The target is YafP, a putative acetyltransferase from Nostocaceae: MSEIVKSNIKVRCCLPSDAESVLKVHRAAIHGTASSCYPKEIIQDWASPITPSKIKAFADNTVIGEETRIVAEINGQIVGFGAIVVSNSELRAVYVSPSFGRSGVGTAILQELERLAHERGLSELHLNASLNAEPFYQVNGYINEGFEEHILRSGRKMPSVRMRKKL

The starting binder is a nanobody: EVQLVESGGGVVQPGRSLRLSCAASGFTISNYYMHWVRQAPGKGLEWIGNIGFFGGTSYNPSLKSLVTISRDDSTNTLYLQMNSLRAEDTAIYYCARENPFSIILGDFDYWGKGTLVTVSS

Modelled complex:
Amino acid sequence: MSEIVKSNIKVRCCLPSDAESVLKVHRAAIHGTASSCYPKEIIQDWASPITPSKIKAFADNTVIGEETRIVAEINGQIVGFGAIVVSNSELRAVYVSPSFGRSGVGTAILQELERLAHERGLSELHLNASLNAEPFYQVNGYINEGFEEHILRSGRKMPSVRMRKKL
Amino acid sequence: EVQLVESGGGVVQPGRSLRLSCAASGFTISNYYMHWVRQAPGKGLEWIGNIGFFGGTSYNPSLKSLVTISRDDSTNTLYLQMNSLRAEDTAIYYCARENPFSIILGDFDYWGKGTLVTVSS
Repeated sequence: MSEIVKSNIKVRCCLPSDAESVLKVHRAAIHGTASSCYPKEIIQDWASPITPSKIKAFADNTVIGEETRIVAEINGQIVGFGAIVVSNSELRAVYVSPSFGRSGVGTAILQELERLAHERGLSELHLNASLNAEPFYQVNGYINEGFEEHILRSGRKMPSVRMRKKL
Repeated sequence: EVQLVESGGGVVQPGRSLRLSCAASGFTISNYYMHWVRQAPGKGLEWIGNIGFFGGTSYNPSLKSLVTISRDDSTNTLYLQMNSLRAEDTAIYYCARENPFSIILGDFDYWGKGTLVTVSS
């Protein structure tokens, strides 16, 4: 019988120095979980290569942008990332390393983001879920509000699901 | 086809107000973060602000008291209201659509051609 190892998931504010690790989690999560729902051209557009300029752009965005960002760590390793945009009542991102996808990391990130949103006075959160992510949000109480198509930089159409949760 | 077309630019006297428009086609404007960005002669791009799904707005702190972003969902049009214009507000003003699946906030996938605003006496 395998023993269930209880992971010590630590959730904290994202720092500019986390940028490369977060981008690695983002790319790995998309490649590891989205390919069953999207063709490779969409995956490549969505999870583009990590470059020094992309790392700098992400790092600067945590200083300048309106995004509230958190990371999840296990044993000092960043294994998840999440973000909200309070001014728009938006849940922007939840990404988890595929190696940790069944460890409760996604739920820990989501719960902390919802707590932060509530502290900031939000009564609800809205999001655009990728097709592969919709079940995760649904079991966490998000209601499907319909399908959307987003036109990527390449001109390709990426289907997604609008979802909402009252906090 | 995604298109963004700015209008309303021109020559305006200091102290006056001006409203710029950005007509969007090929997508529903309220499903995206929409931004205004400007570029003064010989300068880099300066972010003005954005508006999101439910009309929530955020602004560059240095411009917050001078600008207002709004949108009309029935006409699929984004607006920038600028008040108390100064010579330093002379710039090309662009509207831009944010890529909703980019991990980088402010990663724009479509831009308009821009509209020139010249503030001079």

Residues are numbered sequentially along each chain, without an antibody numbering scheme. Nothing here was measured: all structures and binding effects are computational predictions.

The site has three main regions. A polar patch around target Asn88, Glu90 and Arg92 meets binder Tyr33, CDR2 and Glu98. The target strand from Glu148 to Ile151 lies against CDR1. Greasier surfaces receive CDR3, with binder Phe101 against target Trp46 and Met158, and binder Ile103 against target Phe58 and Phe81. Each round modifies the best design so far and is compared with it.

Round 1 tries Y33L/D109Y, and predicted affinity falls. Binder Tyr33 hydrogen-bonds to target Asn88 and Glu90, which leucine's side chain cannot do, while binder Asp109 rests against target Arg153. The variant cannot be placed reliably, so its contacts are unknown.

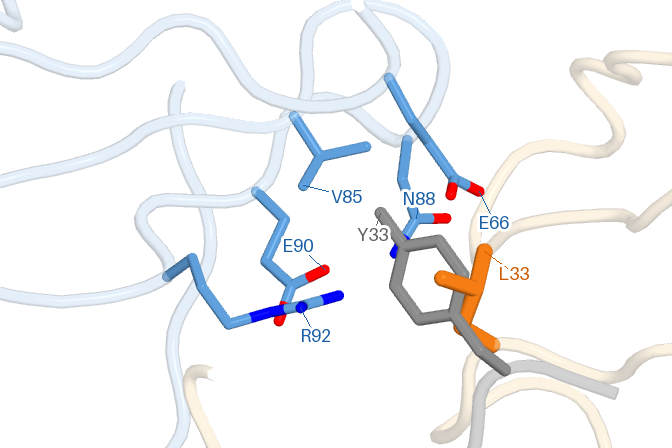
Y33L near target Asn88 and Glu90, with the old side chain gray, the new one orange and target residues blue. The close-ups each come from a single predicted structure, whose polar contacts are dashed; the text follows the consensus of the predictions, so the two can differ.

Round 2, F101S, gives a far poorer predicted binder. The CDR3 phenylalanine lies among target Trp46, His150 and Met158. No dependable pose emerges with serine, which is probably too small and polar to cover this surface.

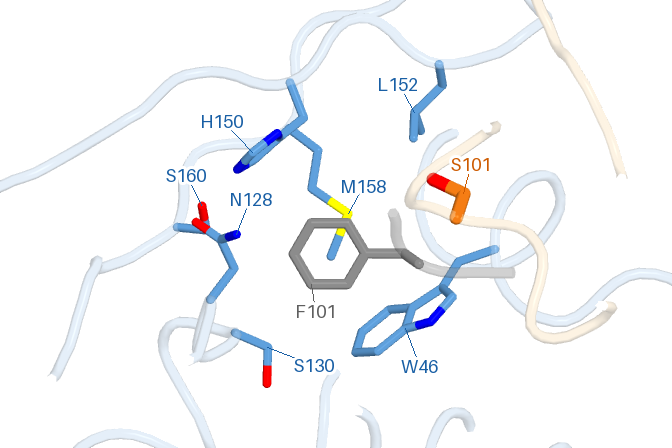
F101S laid onto the earlier pose, beside target Trp46, His150 and Met158.

With Y32E/G52K in round 3, predicted affinity rises, and both substitutions are carried forward. Binder Glu32 trades tyrosine's hydrogen bonds to the backbone of target Glu149 and Ile151 for one to target His150. In CDR2, Lys52 leans on target Asn88, which glycine hardly reaches. Either change could supply the gain.

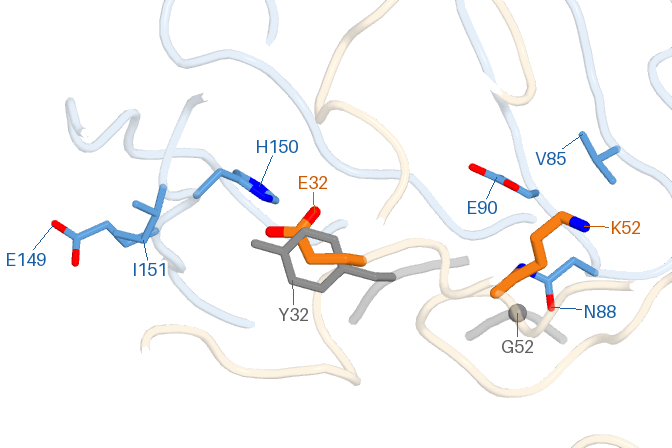
Y32E/G52K with target Asn88, Glu149, His150 and Ile151.

Round 4 introduces F101H/I104D, and predicted affinity falls sharply. Histidine makes binder position 101 more polar, and aspartate puts a charge where binder Ile104 meets target Lys54, Ala57 and Phe58. Lost hydrophobic packing is a plausible cause, though there is no trustworthy pose to check.

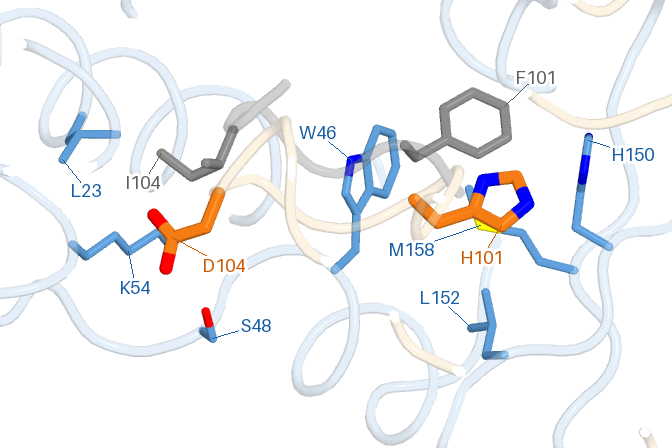
F101H/I104D laid onto the earlier pose, near target Trp46, Lys54 and Met158.

Round 5 makes F53R, a better predicted binder that becomes the best design so far. In CDR2, Phe53 merely rests against target Glu90, His126 and Asn128. Arginine keeps the last of these contacts and forms a salt bridge with the glutamate. That pairing apparently outweighs the nearby positive charge of target Arg92.

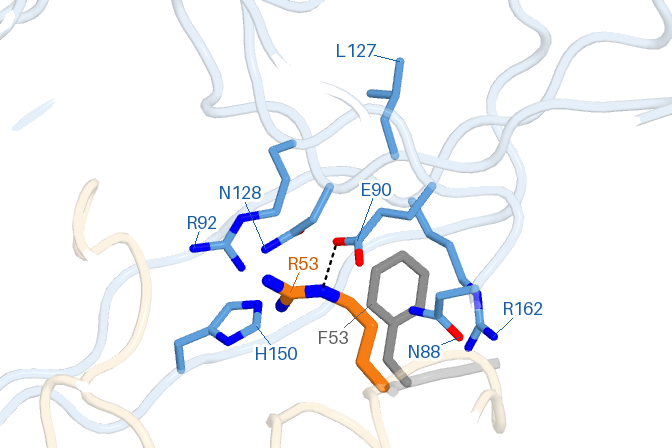
F53R among target Glu90, Arg92 and Asn128.

In round 6, Y33Q lowers predicted affinity greatly. The binder's tyrosine both covers target Glu90 and hydrogen-bonds to it, whereas glutamine only grazes it. Other CDR1 contacts with the target's Glu149 to Ile151 stretch also disappear, suggesting that the ring helps position the whole loop.

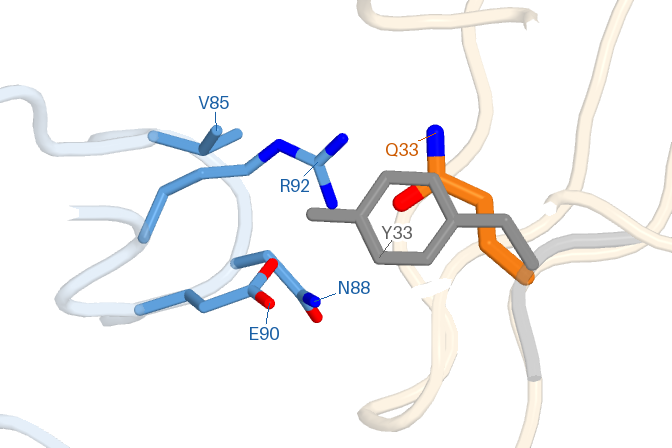
Y33Q beside target Asn88, Glu90 and Arg92.

Round 7 tests F54M/E98D and yields a much poorer predicted binder. Binder Met54 still reaches target Asn88 and His126 but loses phenylalanine's contacts with target Glu90, Leu127 and Arg162. Binder Asp98, one carbon shorter than glutamate, no longer forms the salt bridge to target Arg92. Both losses may matter.

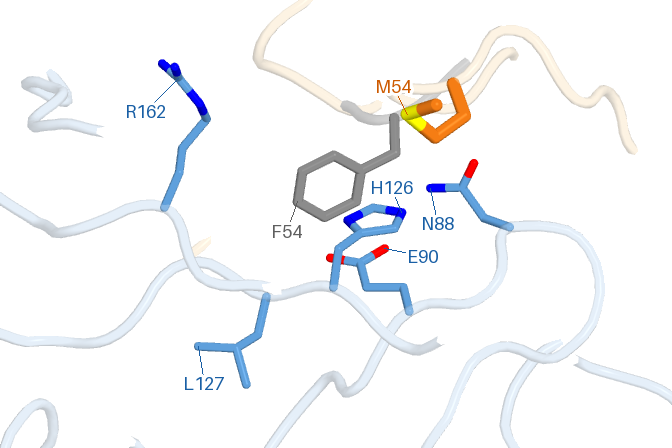
F54M with target Asn88, His126, Leu127 and Arg162.

R53N/E98W follows in round 8, and predicted affinity falls steeply. The binder gives up its salt bridges to target Glu90 and Arg92, and neither new side chain finds a lasting partner. The nanobody also shifts, separating its Glu32 from target His150, so the charge pairs may help set its orientation.

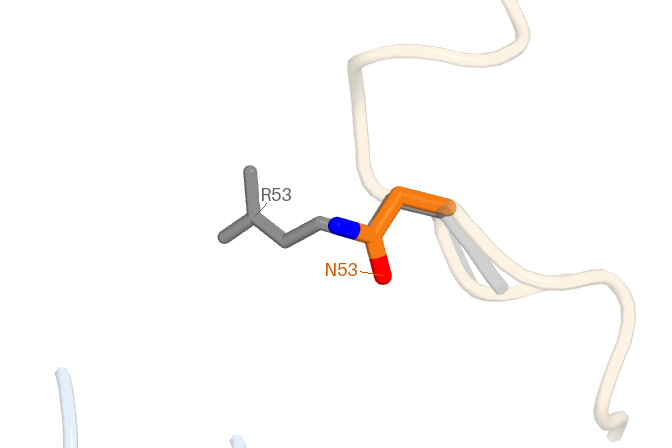
R53N, with the old binder laid onto the new pose and no target residue close enough to draw.

Round 9, G55K/F101Y, produces a poorer predicted binder. Binder Lys55 loses glycine's backbone hydrogen bond to target Asn88. Binder Tyr101 stays against target Trp46 and Met158 but brings a hydroxyl into largely nonpolar surroundings. The two effects cannot be separated.

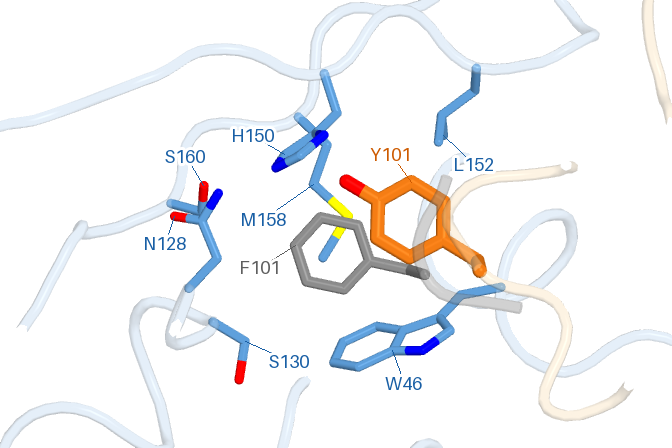
F101Y among target Trp46, His150, Leu152 and Met158.

Round 10 brings N99S/I104L, which leaves predicted affinity about level and is not kept. Binder position 99 only brushes target Arg153 with either side chain. Binder Leu104 covers target Lys54, Ala57 and Phe58 as isoleucine does, so this spot seems to tolerate different branching.

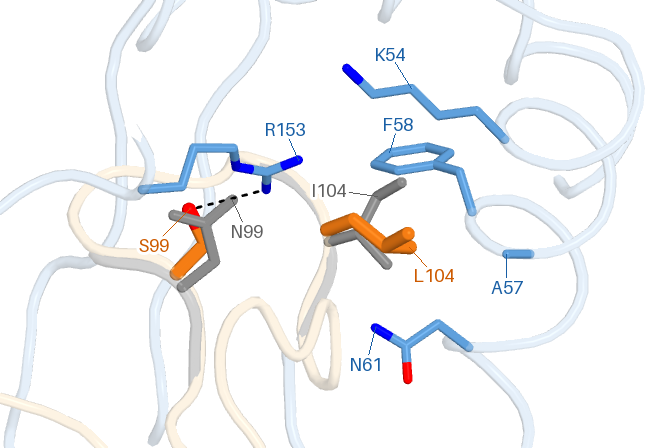
N99S/I104L with target Lys54, Ala57, Phe58 and Arg153.

Under K52Y/I104L in round 11, predicted affinity falls. Binder Tyr52 still touches target Val85 and Asn88 but lacks lysine's salt bridge to target Glu66 and hydrogen bond to target Ser87. Binder Leu104 again keeps its partners, which casts suspicion on the tyrosine, perhaps for its bulk.

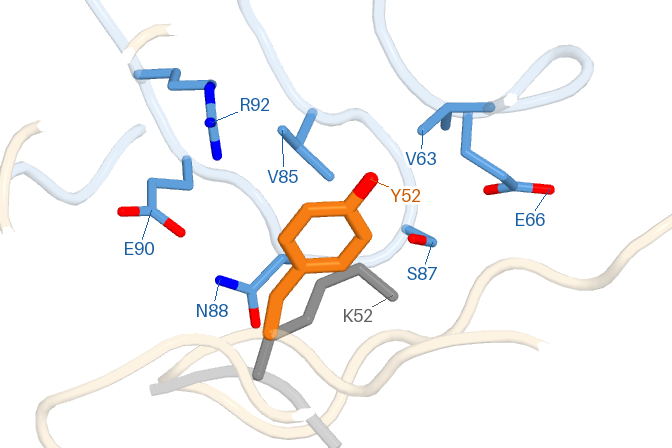
K52Y near target Glu66, Val85, Ser87 and Asn88.

Round 12 tries N31R/S102G; predicted affinity is essentially unchanged, and the pair is set aside. Binder Arg31 preserves asparagine's contacts with target Glu148 and the Glu149 backbone. Binder position 102 bonds to target Arg92 through its own backbone, which may explain why glycine suffices.

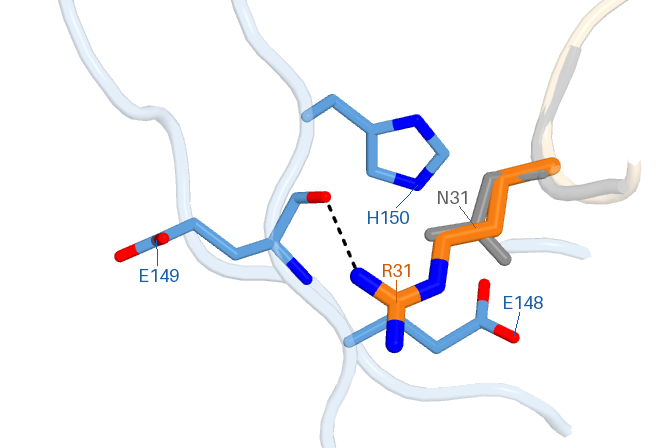
N31R beside target Glu148, Glu149 and His150.

In round 13, E32D/S58R makes a poorer predicted binder. The shorter binder Asp32 still hydrogen-bonds to target His150 but no longer lies against it. Binder Arg58 exchanges serine's hydrogen bond to target Glu66 for one to the backbone of target Ile64. Either change could be responsible.

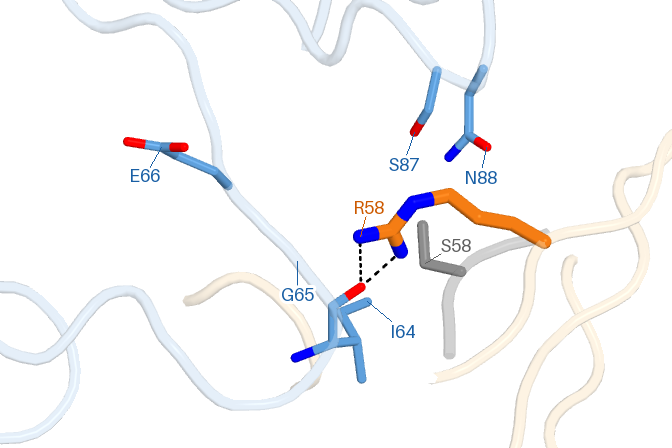
S58R near target Ile64, Glu66 and Ser87.

Round 14 applies K52G/F101L, and predicted affinity rises, making this the best design so far. Binder position 52 returns to glycine, surrendering its bonds to target Glu66 and Ser87. Binder Leu101 keeps target Trp46 and Met158 as neighbours and adds Asp45 and Leu152, while losing other contacts, including the backbone hydrogen bond to the tryptophan. Binder Tyr33 and Phe54 gain hydrogen bonds to target Asn88. A better fit in either region might offset the losses.

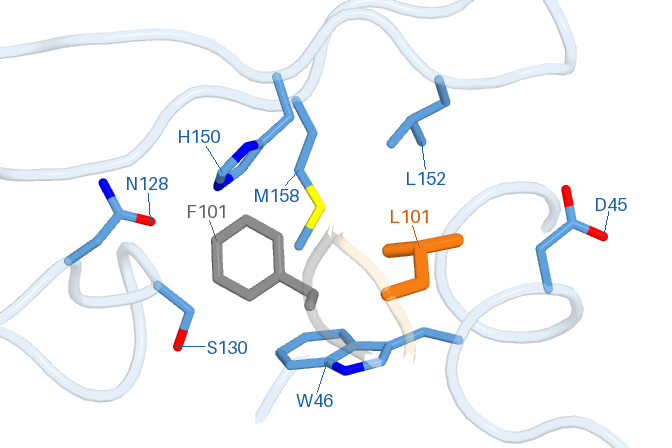
F101L among target Asp45, Trp46, Leu152 and Met158.

With G56T/Y59V in round 15, predicted affinity falls. Binder Thr56 adds hydrogen bonds to target Asn88, but binder Tyr33 and Phe54 lose theirs, so threonine may simply displace other partners. Binder position 59 has no stable target contact before or after, leaving its role unexplained.

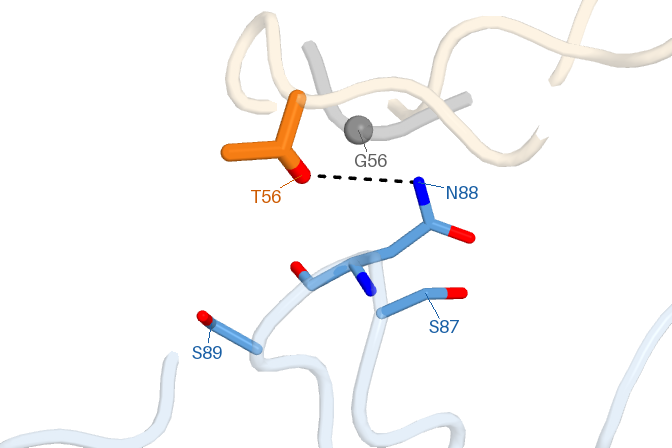
G56T beside target Ser87, Asn88 and Ser89.

Round 16, S30Q/I103S, is a poorer predicted binder. Binder position 30 remains at the fringe, near target Arg162. Binder Ile103 nestles among target His26, Phe58, Phe81 and Tyr95, and serine loses all of those contacts. Vacating this aromatic pocket is the likelier cause, though it is not tested alone.

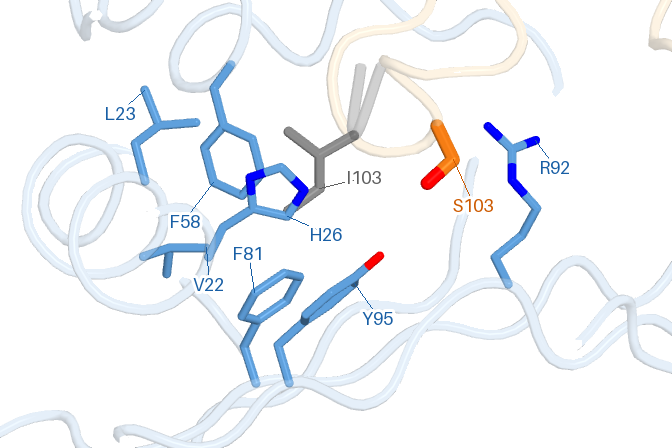
I103S with target His26, Phe58, Phe81 and Tyr95.

Round 17 substitutes R53Y/F54P, and predicted affinity falls a long way. Tyrosine cannot reproduce the salt bridge to target Glu90. Proline removes the ring lying against target His126 and Leu127 and may distort CDR2. The variant's placement is too uncertain to confirm either explanation.

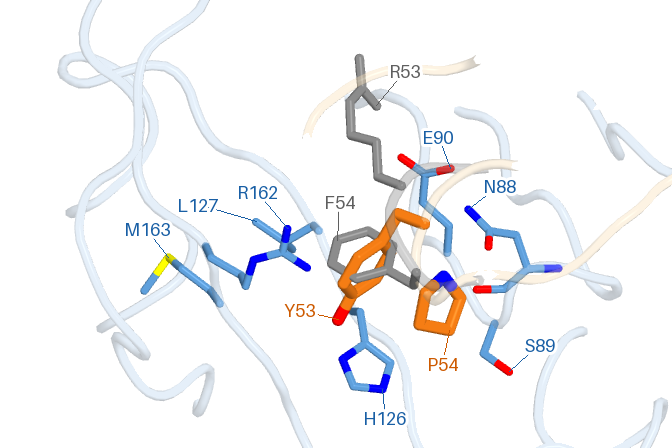
R53Y/F54P laid onto the earlier pose, near target Asn88, Glu90 and His126.

After S30W in round 18, predicted affinity stays about the same, so serine remains. The binder's tryptophan reaches target Glu148 and Arg162, where serine scarcely makes contact. Extra contact at this charged edge seems to add little.

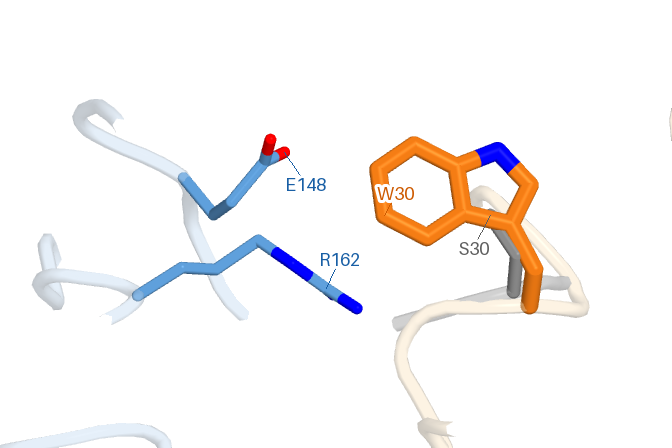
S30W beside target Glu148 and Arg162.

The best design overall comes from round 14, carries Y32E/F53R/F101L and is a far better predicted binder than the start, with a confidently modelled interface: EVQLVESGGGVVQPGRSLRLSCAASGFTISNEYMHWVRQAPGKGLEWIGNIGRFGGTSYNPSLKSLVTISRDDSTNTLYLQMNSLRAEDTAIYYCARENPLSIILGDFDYWGKGTLVTVSS

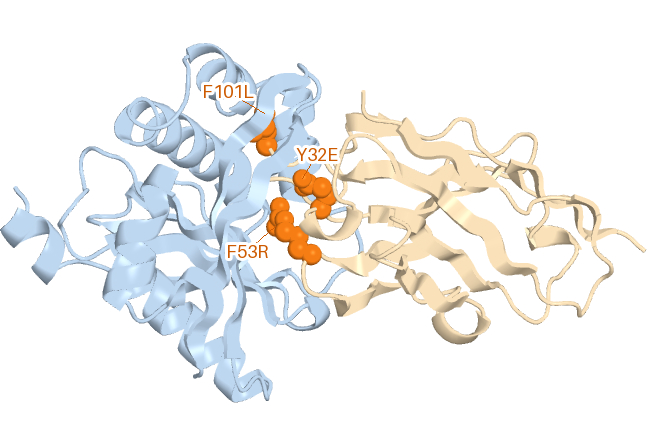
The final complex, with the target pale blue, the binder pale orange and the Y32E/F53R/F101L side chains as orange spheres.

Against YafP, the predictions favor complementary charges at the polar patch: binder Arg53 for target Glu90, the only gain traced to a single substitution, and binder Glu98 for target Arg92. They favor the binder's aromatic Tyr33 and Phe54 around those pairs, and glycines at 55 and 56, whose backbones meet target Asn88. Binder Glu32 appears to suit target His150.

In CDR3, the preference is for hydrophobic side chains: leucine or phenylalanine at 101 against target Trp46 and Met158, isoleucine at 103 in the aromatic pocket, and isoleucine or leucine at 104. Binder positions 30, 31, 99 and 102 look more permissive. Although much of the evidence comes from paired substitutions, the predictions advise against polar residues at binder positions 101, 103 and 104, shorter acids at 32 and 98, bulkier residues at 55 and 56, and removal of the rings at 33 and 54.